Student: A histidine on one of the target's helices sits against the heavy chain of this antibody Fv. The target is a PapB/FocB family fimbrial expression transcriptional regulator from Enterobacteriaceae.

Its sequence is: METFKFTCKKNIKPGSIYHDQLMLLAELAKINSERVISALDDHLVNGMSRKDACKKNEVSQGYLSLSLRRIFHANELITQIIKYYTKDNME

The starting design is: VH: QVQLVQSGAEVKKPGASVKVSCKASGYTSRFNSIHWVRQAPGQGLEWMGRIYLNFDFIKYAPRLQDRVTMTRDTSTSTVYMELSSLRSEDTAVYYCARYDLLSEKYYWGQGTTVTVSS VL: DVVMTQSPLSLPVTLGQPASISCKSSQSLLNYYGESMLHWFQQRPGQSPRRLIYKVSNRASGVPDRFSGSGSGTDFTLKISRVEAEDVGVYYCMQSKGSVNTFGQGTRLEIK

How should I read the variants?

Tutor: Every structure, and every rise, fall or tie in binding, is a computational estimate rather than a measurement. H: and L: mark the binder's heavy and light chains, each numbered sequentially, and unprefixed residues are the target's. Each variant is built from and compared with the reference, the best design so far.

Student: Does H:Leu101Pro/L:Gly98Leu bind more or less tightly than the start?

Tutor: Less tightly, by prediction. H:Leu101 in CDR-H3 rests against Asp20 and Leu24, while L:Gly98 in CDR-L3 grazes Val45 and Asn46. The variant has no reliable pose, and neither substitution can be singled out.

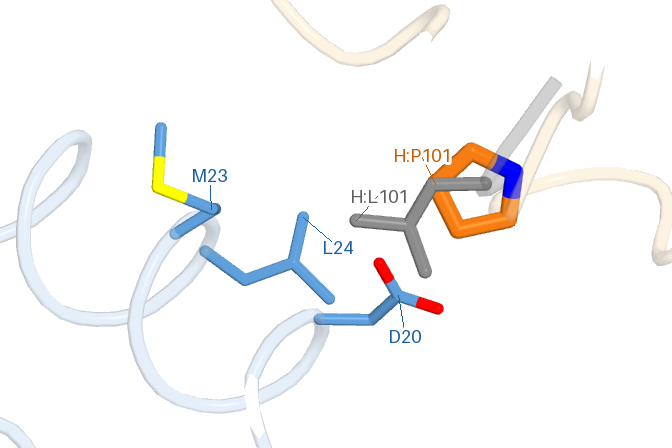
H:Leu101Pro near Asp20, Met23 and Leu24, with the old side chain gray, the new one orange and target residues blue. Throughout, dashed lines are the polar contacts of just the one model drawn; the text goes by what most predictions agree on, which may be fewer bonds.

Student: Should H:Tyr52Leu/L:Tyr33Thr be adopted or avoided?

Tutor: Avoided, as predicted binding drops. H:Tyr52 in CDR-H2 hydrogen-bonds to His19, the histidine you mention, and lies against it and Met23. L:Tyr33 in CDR-L1 only brushes Gln21 and Asn75. Leucine cannot supply that hydrogen bond, which may matter, but the substitutions come together and the new pose is uncertain.

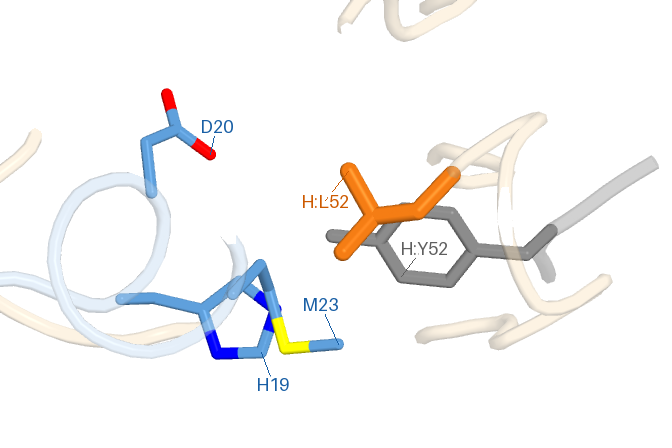
H:Tyr52Leu beside His19, Asp20 and Met23.

Student: Would H:Phe55His leave binding unaffected?

Tutor: No, it is expected to drop. This CDR-H2 phenylalanine leans on Met23 and Ile37. A smaller, more polar ring may weaken that packing without reaching another partner, though there is no dependable pose to check.

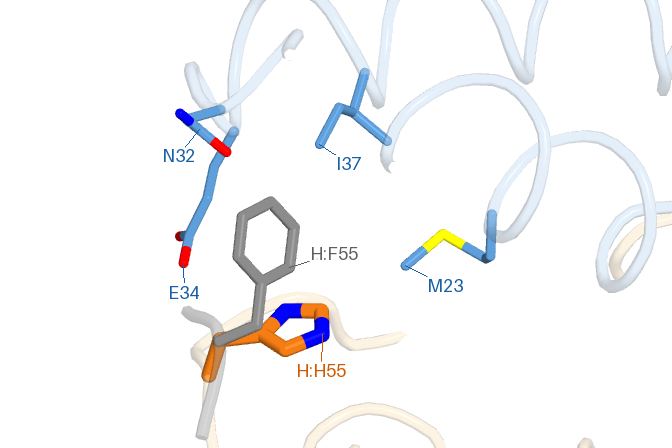
H:Phe55His among Met23, Asn32, Glu34 and Ile37.

Student: Is L:Ser99Leu anything to worry about?

Tutor: Yes, binding is predicted to worsen. L:Ser99 in CDR-L3 hydrogen-bonds to Asp41 and Asn46, and its backbone also bonds to Asn46. The variant's placement is unclear, but a bulkier side chain with no hydroxyl probably suits this polar spot poorly.

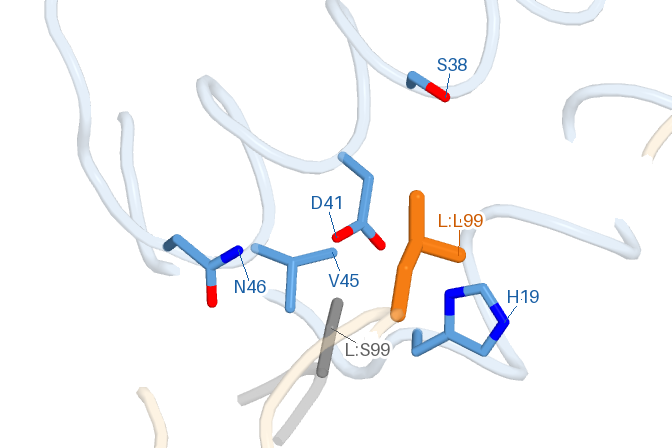
L:Ser99Leu with His19, Asp41, Val45 and Asn46.

Student: Is H:Leu101Pro/L:Tyr32Gln an improvement or a regression?

Tutor: A predicted regression. Besides altering the leucine against Asp20 and Leu24, it replaces a CDR-L1 tyrosine that touches Asn11 and shares a backbone-to-backbone hydrogen bond with Ser16. No trustworthy pose emerges, and either substitution could be responsible.

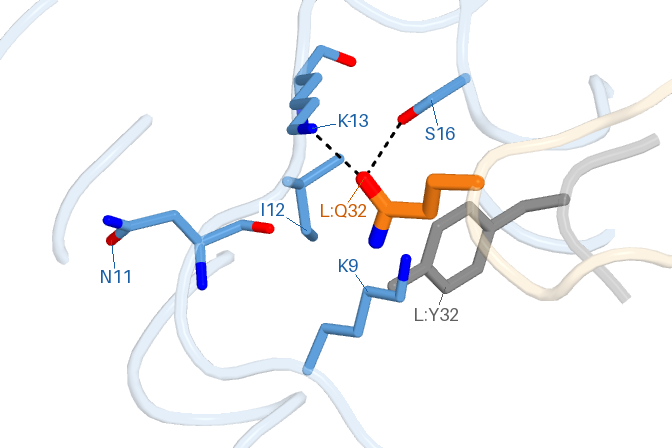
L:Tyr32Gln near Asn11, Lys13 and Ser16.

Student: Is binding lost or gained with H:Arg30Leu?

Tutor: Computed binding declines. H:Arg30 in CDR-H1 lies along Glu27, forms a salt bridge with it and hydrogen-bonds to Asn32. The new pose is unresolved, but leucine's side chain can make neither polar interaction, which likely explains the drop.

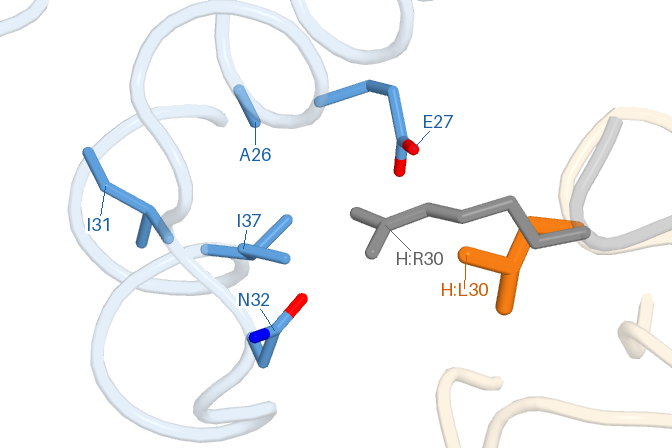
H:Arg30Leu with Ala26, Glu27, Ile31 and Asn32.

Student: Does H:Phe57Ser/H:Tyr99Ile hold the target more or less tightly?

Tutor: Less tightly, in the model. H:Phe57 in CDR-H2 spans His19, Met23, Ile37, Ser38 and Asp41, and H:Tyr99 in CDR-H3 hydrogen-bonds to Asp20. The variant cannot be placed reliably, and losing either the broad ring or the hydroxyl could be the cause.

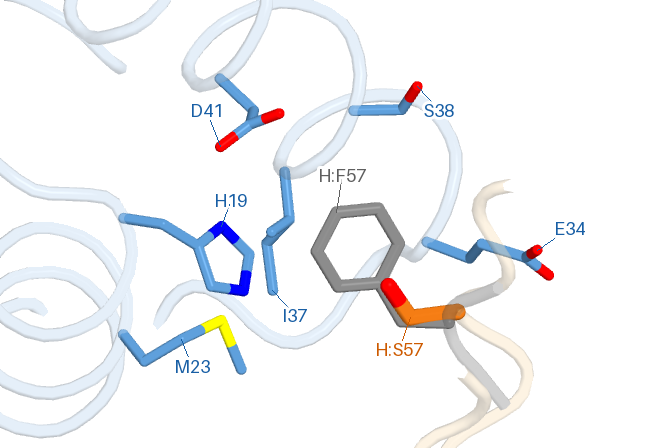
H:Phe57Ser laid onto the earlier design's pose, near His19, Met23, Ile37 and Asp41.

Student: Should H:Asp56Asn be adopted or avoided?

Tutor: Adopted: it boosts predicted binding and becomes the reference. The CDR-H2 aspartate sits close to Glu34, negative beside negative. Asparagine is similar in size but neutral, and it settles against Glu34, probably because the repulsion is gone. H:Arg30 also gains a hydrogen bond to the Ile31 backbone.

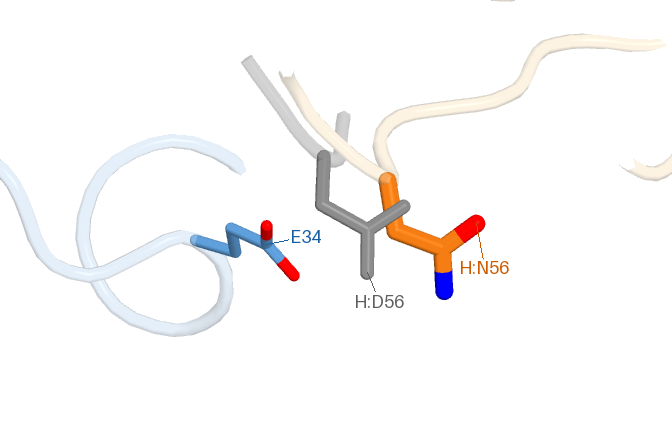
H:Asp56Asn beside Glu34.

Student: Would H:Arg50Tyr/L:Leu30Trp leave binding unaffected?

Tutor: Yes, predicted binding is essentially unchanged, so the reference stays. In CDR-H2, tyrosine touches and hydrogen-bonds to His19 just as arginine does. In CDR-L1, leucine skims Tyr18 and tryptophan finds no lasting contact. Elsewhere, a new salt bridge from H:Lys59 to Asp41 may offset a lost hydrogen bond from L:Tyr33 to Asn75.

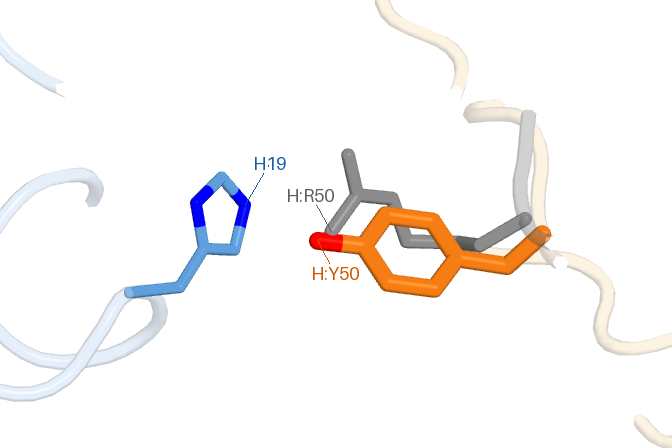
H:Arg50Tyr beside His19.

Student: Is H:Phe55Arg/L:Tyr33Ser anything to worry about?

Tutor: No, it is predicted to enhance binding, and both substitutions carry forward. H:Phe55 lies against Glu34 and Ile37 in the reference. Arginine instead runs along Met23, hydrogen-bonds to its backbone and forms a salt bridge with Glu27. L:Ser33 gives up the tyrosine's contacts with Gln21 and Asn75, and H:Arg30 loses its bond to Ile31. A long, positive side chain plausibly suits this acidic patch, though its effect is not isolated.

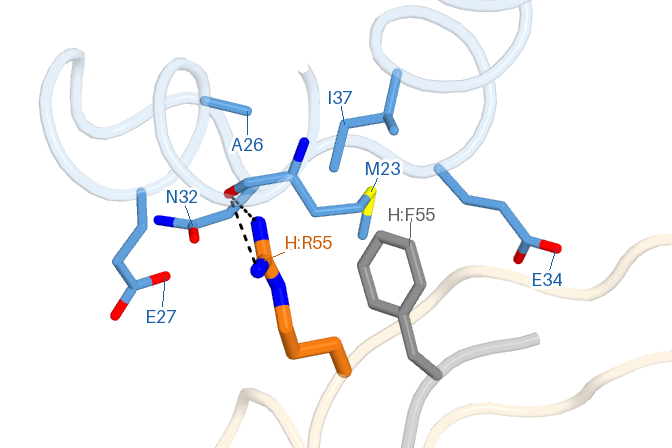
H:Phe55Arg among Met23, Glu27, Glu34 and Ile37.

Student: Is H:Ile58Pro a step forward or back?

Tutor: A step back, by prediction. The CDR-H2 isoleucine hardly reaches Glu34, and proline makes no stable contact, so it may act by reshaping the loop. H:Tyr52, H:Asn54 and H:Arg55 gain hydrogen bonds to Asp20, Glu27 and the Ile31 backbone respectively, but H:Arg30 loses its hold on Glu27 and Asn32.

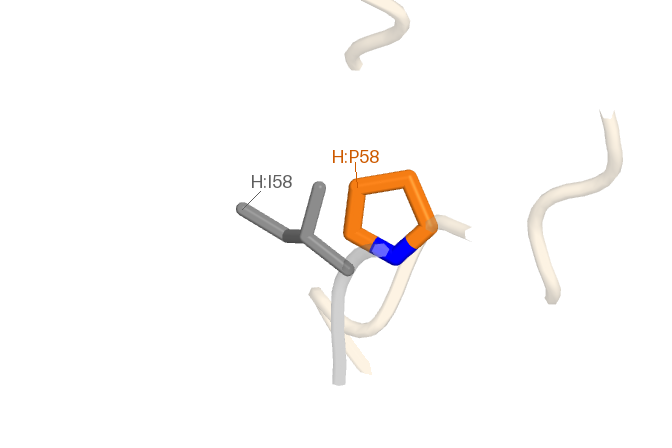
H:Ile58Pro, with no target residue close enough to draw.

Student: Is binding lost or gained with H:Leu101Pro alone?

Tutor: Gained, in the model, and this becomes the reference. Proline keeps leucine's contact with Asp20 but lets go of Leu24. H:Lys59 gains a salt bridge to Asp41, L:Tyr32 meets Lys13, and L:Ser33 hydrogen-bonds to Tyr18. Hydrogen bonds disappear from H:Arg30 to Asn32, from H:Tyr99 to Asp20, and from the L:Glu35 backbone to Tyr18.

That exchange does not clearly explain the gain. The earlier pairs containing this proline may suffer from their other substitution or their different background.

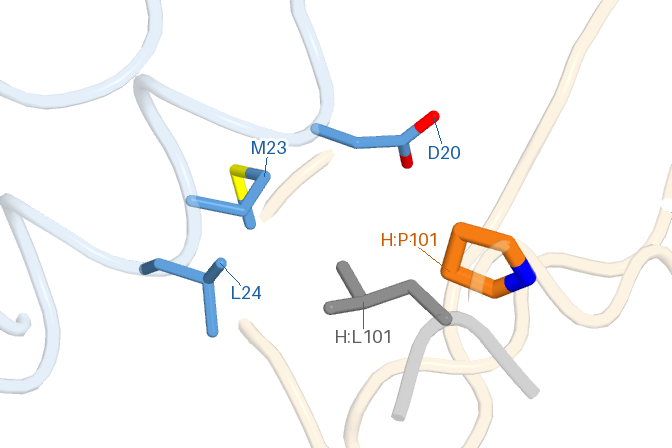
H:Leu101Pro with Asp20, Met23 and Leu24.

Student: Does H:Phe57Pro/H:Ile58Thr bind more or less tightly than the reference?

Tutor: Far less tightly, the prediction says. It removes the ring covering His19, Met23, Ile37 and Asp41, along with an isoleucine that only grazes Glu34. Lost packing or a distorted loop could be responsible, but no reliable pose distinguishes them.

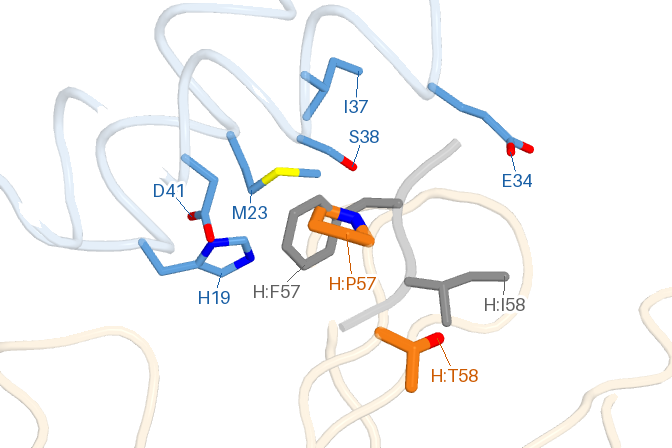
H:Phe57Pro/H:Ile58Thr near His19, Met23, Glu34, Ile37 and Asp41.

Student: Should H:Arg30Ser be adopted or avoided?

Tutor: Avoided, since computed binding falls sharply. Arginine lies against Glu27 and pairs with its charge, whereas serine is short and neutral. The pose is uncertain, but with leucine also faring worse, the salt bridge looks important.

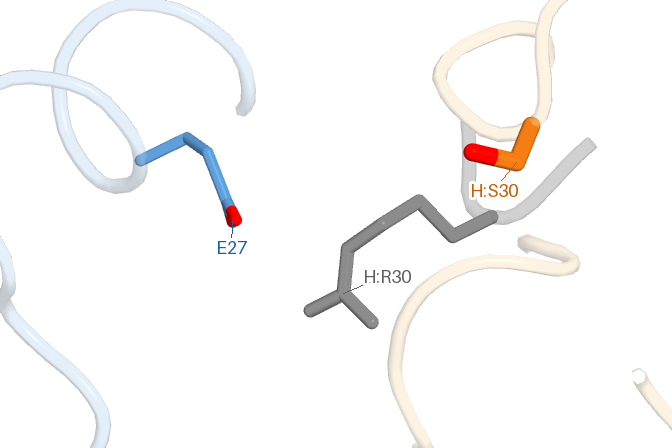
H:Arg30Ser beside Glu27.

Student: Would L:Tyr32Ile/L:Ser33Tyr leave binding unaffected?

Tutor: No, it is expected to rise, and both substitutions are kept. L:Ile32 retains the contact with Ser16 but not Lys13. L:Ser33 only hydrogen-bonds to Tyr18, whereas the restored tyrosine nestles against Phe6 and Tyr18 and hydrogen-bonds to Gln21. That aromatic packing may help, though the two effects cannot be separated.

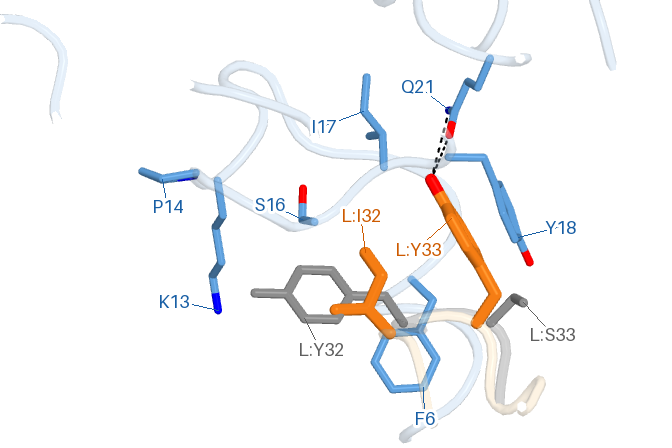
L:Tyr32Ile/L:Ser33Tyr with Phe6, Lys13, Ser16, Tyr18 and Gln21.

Student: Is H:Phe57Ser alone anything to worry about?

Tutor: Yes, binding is predicted to worsen greatly. Serine keeps the contact with Met23 but loses His19, Ile37 and Asp41, and L:Ser99 no longer rests on His19. This suggests that the ring's broad coverage anchors the interface.

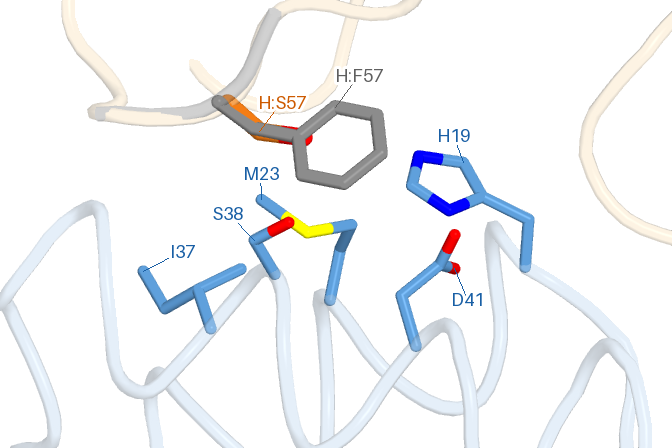
H:Phe57Ser among His19, Met23, Ile37, Ser38 and Asp41.

Student: Which design is best overall?

Tutor: The one carrying H:Phe55Arg/H:Asp56Asn/H:Leu101Pro/L:Tyr32Ile. It is predicted to bind far better than the start, with a confidently modelled interface.

Its sequence is: VH: QVQLVQSGAEVKKPGASVKVSCKASGYTSRFNSIHWVRQAPGQGLEWMGRIYLNRNFIKYAPRLQDRVTMTRDTSTSTVYMELSSLRSEDTAVYYCARYDPLSEKYYWGQGTTVTVSS VL: DVVMTQSPLSLPVTLGQPASISCKSSQSLLNIYGESMLHWFQQRPGQSPRRLIYKVSNRASGVPDRFSGSGSGTDFTLKISRVEAEDVGVYYCMQSKGSVNTFGQGTRLEIK

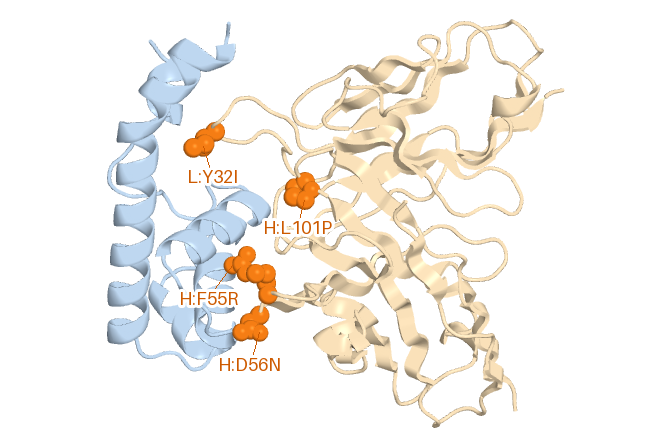
The whole final complex, with the target pale blue, the binder pale orange and side chains that differ from the start as orange spheres.

Student: So what does this target want from a binder?

Tutor: The predictions favor aromatic rings over His19 and Met23, most clearly H:Phe57 and probably H:Tyr52. They favor long, positive side chains facing Glu27, namely H:Arg30 and probably H:Arg55, and neutral H:Asn56 beside Glu34. Small, polar L:Ser99 suits Asp41 and Asn46, and H:Pro101 suits the spot by Asp20 in this background. L:Ile32 against Ser16 and L:Tyr33 against Phe6 and Tyr18 are favored as a pair.

They argue against shrinking H:Phe57, replacing H:Arg30 with a shorter neutral residue, placing an acid beside Glu34, or introducing H:His55, H:Pro58 or L:Leu99.